Nanobody design against beta-phosphoglucomutase

The starting design is a 121-residue nanobody modelled with all three CDRs, and part of its framework, against beta-phosphoglucomutase from Bacilli. Every structure and binding outcome described here is a computational prediction rather than a laboratory measurement.

Target sequence: MTTLIKGFVFDLDGVITDTARFHYQAWKKVAHDELGIDINPAVNEKLKGVSRMDSLNVILKFGGKENAYTDTEKREFATEKNDLYKSLIKQMTPADILPGISNFLQAITKAGYPMSLASASRNAPFIIERLELGEYFAAIVDPATLSKGKPDPEIFEKAADLIHSPYADTVGLEDAVAGIEGIQRAGMFAVGVGKPEVLGKADILFPDTAHLDLAKIEAAFAEKRK

Starting nanobody: QVQLQESGGGLVQAGGSLRLSCAASGRFLWISAMGWYRQAPGKERELVATIMALGVAIYADSVRGRFTIARDNAKNTVYLQMNSLNPEDTAVYYCNAHGLLVGDFSMKEYWGQGTQVTVSS

The predicted pose of the binder on its target:
Amino acid sequence: MTTLIKGFVFDLDGVITDTARFHYQAWKKVAHDELGIDINPAVNEKLKGVSRMDSLNVILKFGGKENAYTDTEKREFATEKNDLYKSLIKQMTPADILPGISNFLQAITKAGYPMSLASASRNAPFIIERLELGEYFAAIVDPATLSKGKPDPEIFEKAADLIHSPYADTVGLEDAVAGIEGIQRAGMFAVGVGKPEVLGKADILFPDTAHLDLAKIEAAFAEKRK
Amino acid sequence: QVQLQESGGGLVQAGGSLRLSCAASGRFLWISAMGWYRQAPGKERELVATIMALGVAIYADSVRGRFTIARDNAKNTVYLQMNSLNPEDTAVYYCNAHGLLVGDFSMKEYWGQGTQVTVSS
């Protein structure tokens, strides 16, 4: 018995757009100006996919200052970083959409599939508005409703629930190992974007967003359901 | 500051039709989805239909083929055409919208007050 796809769930970063540079710029400035710590790209790699407070603790450990500040002071630094990040993302335009994504979203819409966004960022709706992609997404997960982070399936389950897509009939797109795990633990079909040595557990893998192909995803989905 | 204004409910005989409408007011940057849920006495609220800005619609199985959802983006208004009504469709029907307001970074969910639909046998 063959079952058709009922919905798509997207991660934001590494799939729709890349906000990592804005996060890095915001952390780099706050770390330098407020903490006296000069972070670098190697430290930034440790911040990807990490909460704001955990990111601050990584930075403080790097700078040998993990015990220098109270929890209240840490929250103030994290708030300052988020405010700077918000100002940076106001500069985003449709040029920040990753290659091939506009065409891919159009193909999904033309095929009649609903889409939702599974981002832990409270700023995701604003970013989508800046990218002029709002009309494609029926819903965006509210991070305030989440109790757990990836690789827990919760965010993907909530994203599918918002578009009323049964989990087994849902396709999830991710570029990170924890995200692929979360999609598969939710019982969904996992599309990975990235390197096979990193994301080889995905149900289908594309080397980058420019290669995303709806017909190939539909074919792979149908084959797996056999 | 946001209001969802429902209209078009009422009493109708089985086999009849009704058309619901709901206008969303507020300073929205965009509204991602608009739709209808219903709640019969003693039951949980359930999806009836929802529609995205570009016209992709989702229907509950119980209404597929009988109900049609449509949306007028210029008026921020959603419509539900309900045909071939039966007594099991009797419920309070609630308008629902997900939207981003001017000045906000996060999307919020909004609900109407509900409109009664009663289908007599």

Numbering is sequential along each chain and follows no antibody scheme. In CDR1, Leu29 and Trp30 lie against the target's helical surface around Glu129, while Ser32 and Ala33 meet its loop residue Ala138. CDR2 covers target residues Thr109, Pro114 and Glu135, and framework residues Tyr37 and Leu47 meet the target's His164. CDR3 lies along target residues Arg122 to Glu129, with its Phe105 also reaching the target's Lys86 and Ile89. Each mutant is made from, and compared with, the best design so far, called the reference.

Mutant 1. Ser32 to Glu in CDR1, Thr50 to Ile in CDR2 and Phe105 to Val in CDR3 make predicted binding much weaker. In the reference, Ser32 hydrogen-bonds to the backbone of target Ala138, Thr50 only grazes target His164, and Phe105 nestles among the target's Lys86, Ile89, Asn123 and Phe126. The mutant cannot be placed reliably, so its contacts are unknown. Crowding by glutamate and the loss of the aromatic ring are both plausible causes, but they cannot be separated.

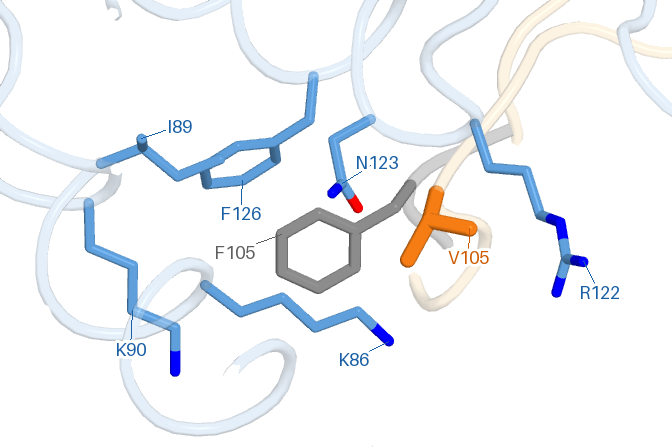
Phe105 to Val, laid onto the reference pose near target Lys86, Ile89 and Phe126, with the old side chain gray, the new one orange and target residues blue. Each close-up shows one of several predicted models, with close polar atoms joined by dashes; the description keeps to bonds found in a majority of the models.

Mutant 2. With Val56 to Tyr and Ile58 to Val in CDR2, plus Asp104 to Thr in CDR3, computed binding goes down. Val56 normally rests on the target's Gly112 and Pro114, and Ile58 on its Pro114, Ile163 and His164, while Asp104 just brushes its Phe126. No dependable pose emerges. Enlarging one CDR2 side chain while shortening another may spoil the fit around the proline, though no single replacement can be blamed.

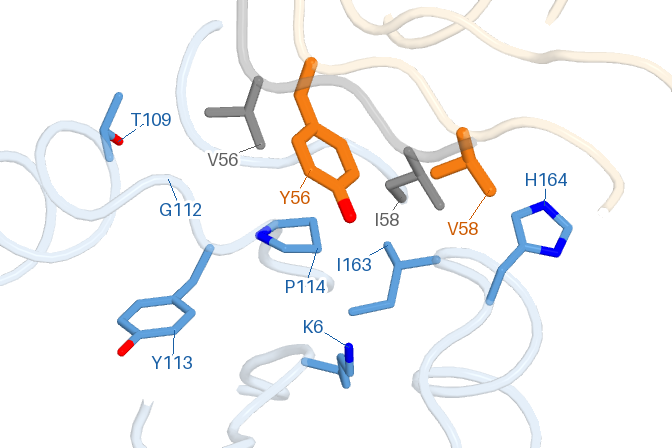
Val56 to Tyr and Ile58 to Val, with target Gly112, Pro114, Ile163 and His164.

Mutant 3. Ser106 to Glu, in CDR3, gives stronger predicted binding. The serine hydrogen-bonds to the backbone of target Arg122, whereas the longer, negatively charged glutamate lies against that arginine and forms a salt bridge with it. The charge pairing probably outweighs the loss of the hydrogen bond and of the contact between binder Phe105 and target Asn123. This mutant becomes the reference.

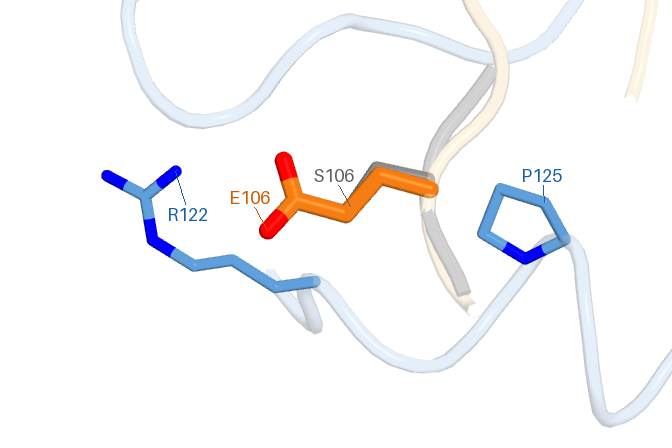
Ser106 to Glu, with target Arg122 and Pro125.

Mutant 4. Ile58 to Leu, in CDR2, lowers computed binding. Leucine keeps the contacts with target Pro114 and Ile163 but loses the one with His164. The two side chains are equal in size and both hydrophobic, so the position of the branch seems to matter here. Ile58 stays.

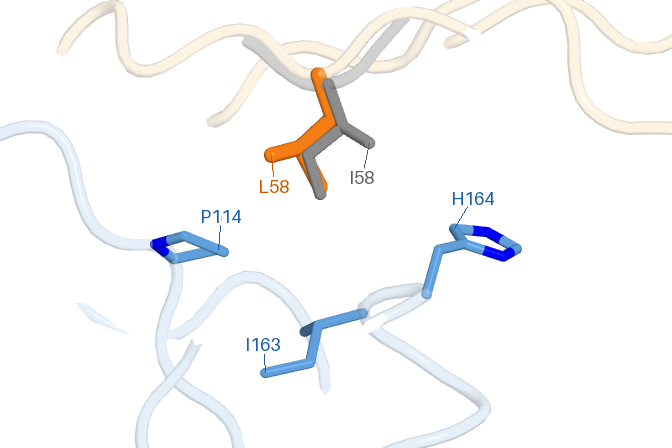
Ile58 to Leu, with target Pro114, Ile163 and His164.

Mutant 5. Ser32 to Arg, Val56 to Ala and Glu106 to Ile, one in each CDR, weaken predicted binding sharply. The pose is too uncertain to interpret. The replacements put a long, charged side chain beside target Ala138, trim the valine that now covers target Thr109 and Gly112 to Pro114, and remove the charge that pairs with target Arg122. Any of these could contribute.

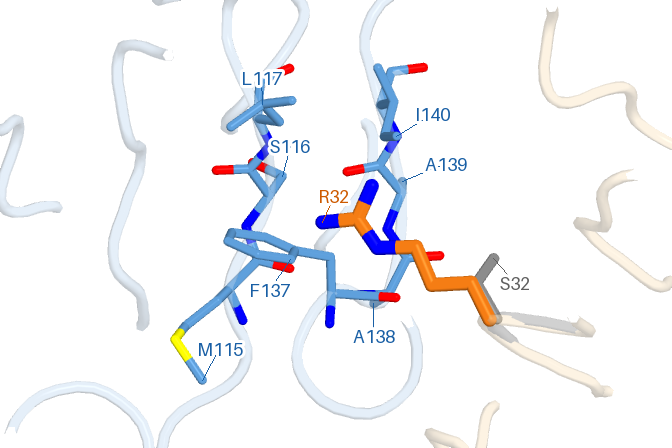
Ser32 to Arg, laid onto the reference pose near target Phe137, Ala138, Ala139 and Ile140.

Mutant 6. When Leu54 to Asn and Ile58 to Met in CDR2 are combined with Asp104 to Ile in CDR3, computed binding goes down a long way. Asn54 hydrogen-bonds to target Thr109 and to the backbone of target Glu135, but gives up the leucine's packing against Glu135 and Tyr136. Met58 touches the same residues as the isoleucine. Ile104 makes no lasting contact, and its neighbour Phe105 loses a backbone hydrogen bond to target Phe126. The new polar contacts apparently fail to repay these losses, although the share of each replacement is unknown.

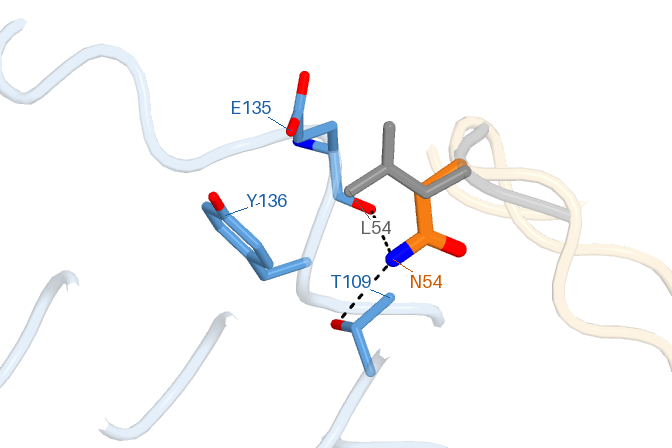
Leu54 to Asn, with target Thr109, Glu135 and Tyr136.

Mutant 7. Ala33 to Met, in CDR1, makes predicted binding weaker. Both side chains sit against target Ala138, so the contacts do not explain the drop. One possibility is that methionine is awkward to accommodate so close to the target loop and gains no new partner in return.

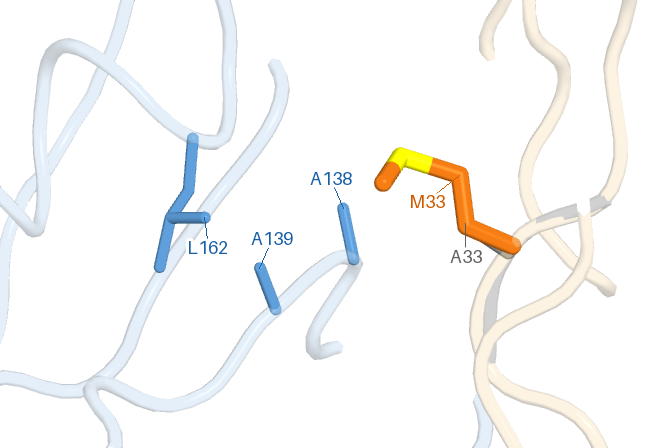
Ala33 to Met, with target Ala138, Ala139 and Leu162.

Mutant 8. Phe105 to Glu, in CDR3, reduces computed binding. The glutamate forms a salt bridge with target Lys86, but the ring's packing against Lys86, Ile89 and Phe126 disappears, along with the backbone hydrogen bond to Phe126. Nearby, binder Met107 gains contact with target Ile140, while binder Leu100 and Glu106 lose their packing on target Glu129 and Arg122, respectively. A charge pair seems a poor exchange for a ring seated on this patch.

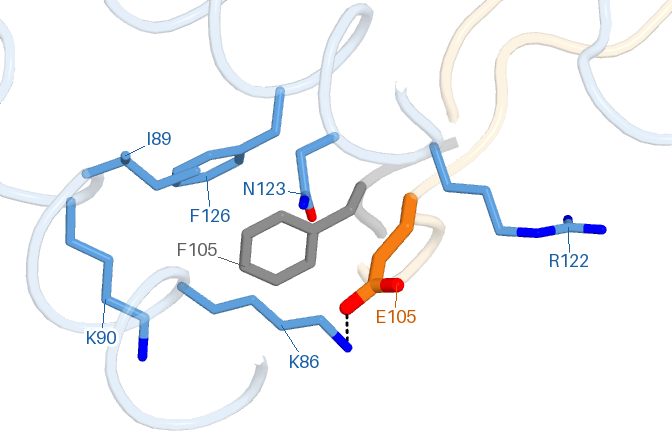
Phe105 to Glu, with target Lys86, Ile89 and Phe126.

Mutant 9. Phe105 to Leu leaves predicted binding much weaker. Leucine still touches target Phe126, but the backbone hydrogen bond and the contacts with target Lys86 and Ile89 are gone. Binder Glu106 again stops packing against target Arg122. Hydrophobicity alone appears insufficient, and the reach and flat shape of the ring may be what holds this part of CDR3 in place.

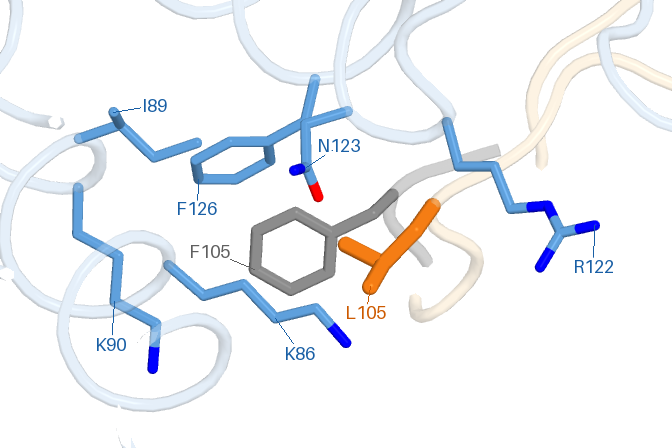
Phe105 to Leu, with target Lys86, Ile89, Arg122 and Phe126.

Mutant 10. Leu29 to His and Ser32 to Arg in CDR1, together with Met52 to His in CDR2, send computed binding far down. In the reference, Leu29 leans on target Glu129, and Met52 spans target Pro114 and Ala138. The mutant has no trustworthy pose. As in mutants 1 and 5, position 32 carries a large charged residue, which suggests limited room beside target Ala138, but other replacements accompany it each time.

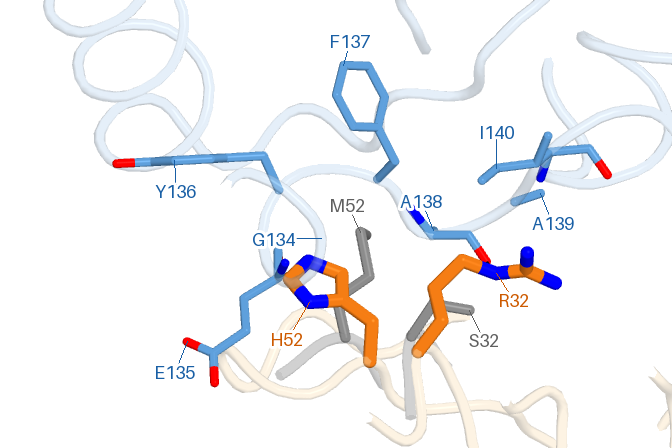
Ser32 to Arg and Met52 to His, with the target stretch from Gly134 to Ile140.

Mutant 11. With Phe105 to Ser, predicted binding is weaker. The small serine makes only glancing contact with the target's Arg122, Pro125 and Phe126, and binder Glu106 once more loses its packing on Arg122. This fits a need for an aromatic ring, although the contacts do not explain why serine costs less than leucine.

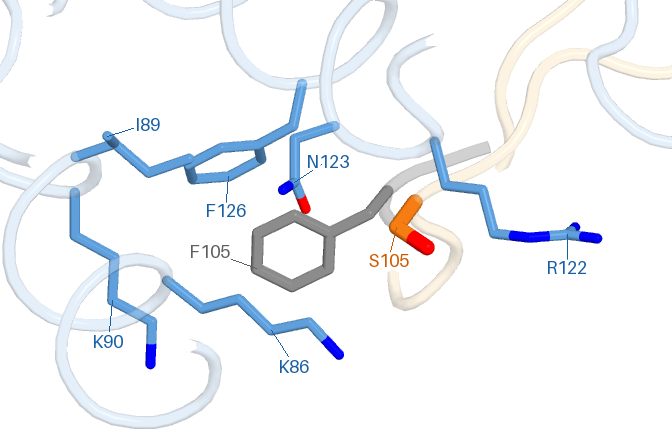
Phe105 to Ser, with target Lys86, Ile89, Arg122 and Phe126.

Mutant 12. Ala33 to Ser in CDR1, with Gly99 to Ala and Phe105 to Tyr in CDR3, raises computed binding. Ser33 stays against target Ala138 and adds a hydrogen bond to its backbone. Tyr105 preserves the phenylalanine's contacts and adds a hydrogen bond to the backbone of target Lys86. Position 99 has no steady contact before or after. Adding hydroxyl groups without sacrificing packing is a likely explanation, but the gain belongs to the set as a whole, which is carried into the new reference.

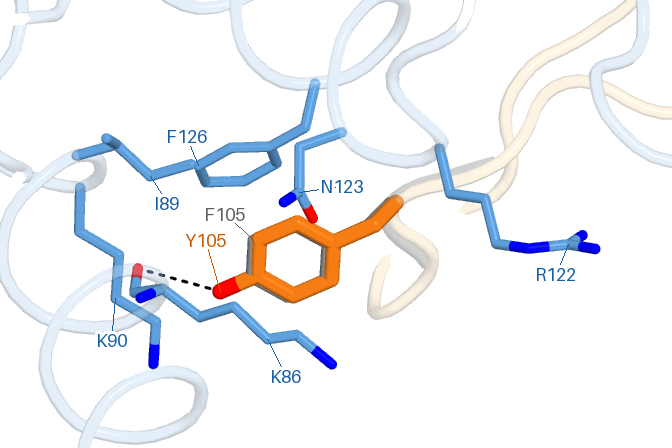
Phe105 to Tyr, with target Lys86, Ile89 and Phe126.

Mutant 13. After Leu29 to Asn and Ser33 to Trp in CDR1, and Leu100 to Phe in CDR3, predicted binding is far weaker. No reliable placement is found. In the reference, both leucines touch target Glu129, and Leu100 also rests on target Pro125. Tryptophan replaces a small hydrogen-bonding residue beside target Ala138 and may be too bulky, though this mutant alone cannot show that.

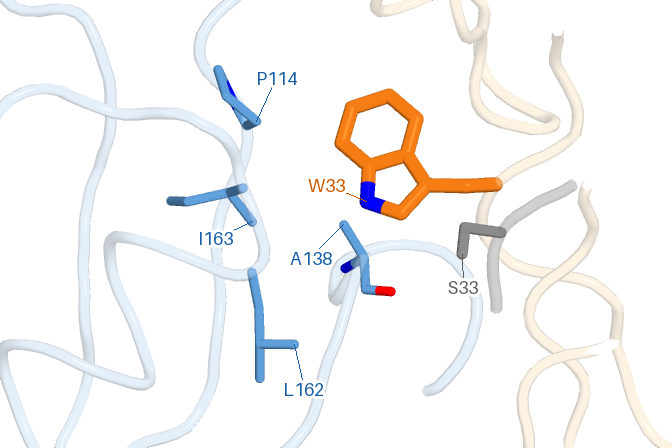
Ser33 to Trp, with target Pro114, Ala138, Leu162 and Ile163.

Mutant 14. Ser33 to Trp on its own makes computed binding fall steeply. The pose is again unresolved, so this replacement is sufficient to produce a loss like that of mutant 13. Taken with the methionine in mutant 7, it suggests that the space facing target Ala138 suits only a small side chain.

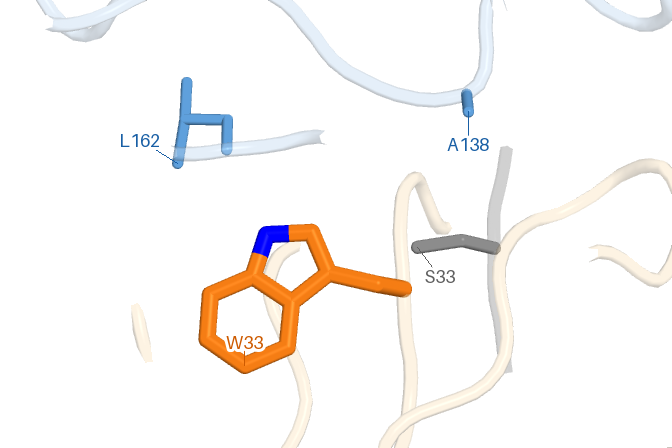
Ser33 to Trp, with target Ala138 and Leu162.

Mutant 15. Ser32 to Gly, in CDR1, makes predicted binding much stronger. Glycine gives up the serine's hydrogen bond and only skims the target's Phe137 and Ala138, but its neighbours gain. Binder Trp30 now hydrogen-bonds to the backbone of target Pro125, Ser33 forms a backbone-to-backbone hydrogen bond with target Ala138, and binder His98 meets target Ala139. Binder Leu100 loses contact with target Glu129. Removing the side chain, and giving the backbone more freedom, probably lets CDR1 settle more closely onto the target. This becomes the reference.

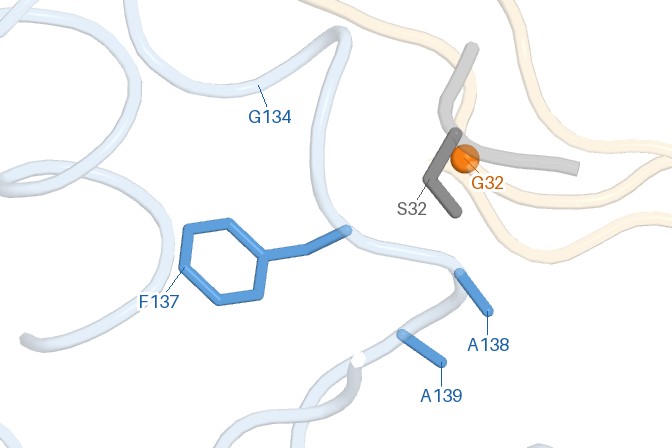
Ser32 to Gly, with target Gly134, Phe137, Ala138 and Ala139.

Mutant 16. Leu29 to Asn, in CDR1, leaves computed binding about the same. Asparagine lies against target Glu129 just as leucine does, which suggests that this contact does not depend on a hydrophobic side chain. The reference keeps Leu29.

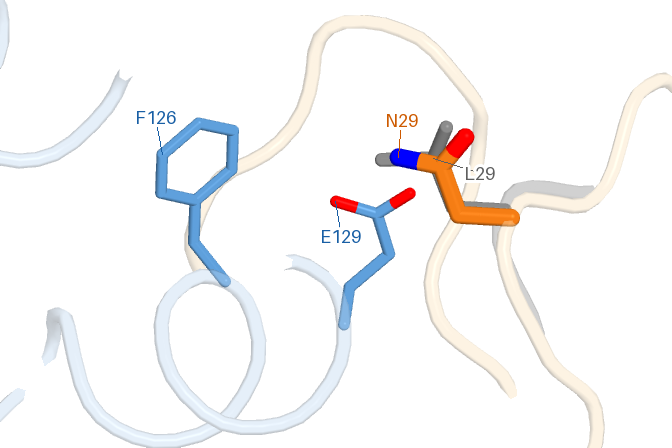
Leu29 to Asn, with target Phe126 and Glu129.

The best design overall is mutant 15, which carries Ser32 to Gly, Ala33 to Ser, Gly99 to Ala, Phe105 to Tyr and Ser106 to Glu. Its predicted binding is much stronger than that of the starting design, and its interface is modelled with confidence.

Final nanobody: QVQLQESGGGLVQAGGSLRLSCAASGRFLWIGSMGWYRQAPGKERELVATIMALGVAIYADSVRGRFTIARDNAKNTVYLQMNSLNPEDTAVYYCNAHALLVGDYEMKEYWGQGTQVTVSS

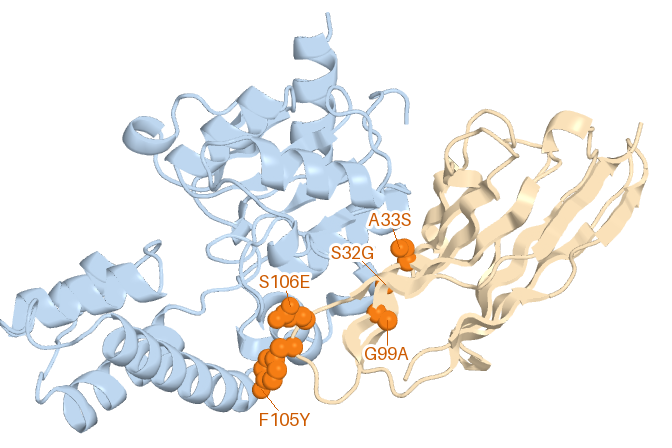
The whole final complex, with the target pale blue, the nanobody pale orange and the side chains that differ from the start shown as orange spheres.

Against this target, the predictions favor a CDR1 that can lie close to the Ala138 loop, with glycine at binder position 32 and a small residue such as serine at 33. In CDR3 they favor an aromatic ring at 105, spanning target Lys86, Ile89 and Phe126, with tyrosine in the best design. They also favor glutamate at 106 to pair with target Arg122, even though the target's like-charged Asp142 is close by.

The rest of the modelled interface relies largely on binder Trp30, the hydrophobic CDR2 residues Met52, Leu54, Val56 and Ile58, and framework Tyr37 and Leu47. Of these, only position 58 is tested alone, and isoleucine is preferred to leucine there. Position 29 tolerates asparagine. The predictions argue against bulk at 33 and probably at 32, against a non-aromatic residue at 105, and against trading established packing for an isolated salt bridge or hydrogen bond.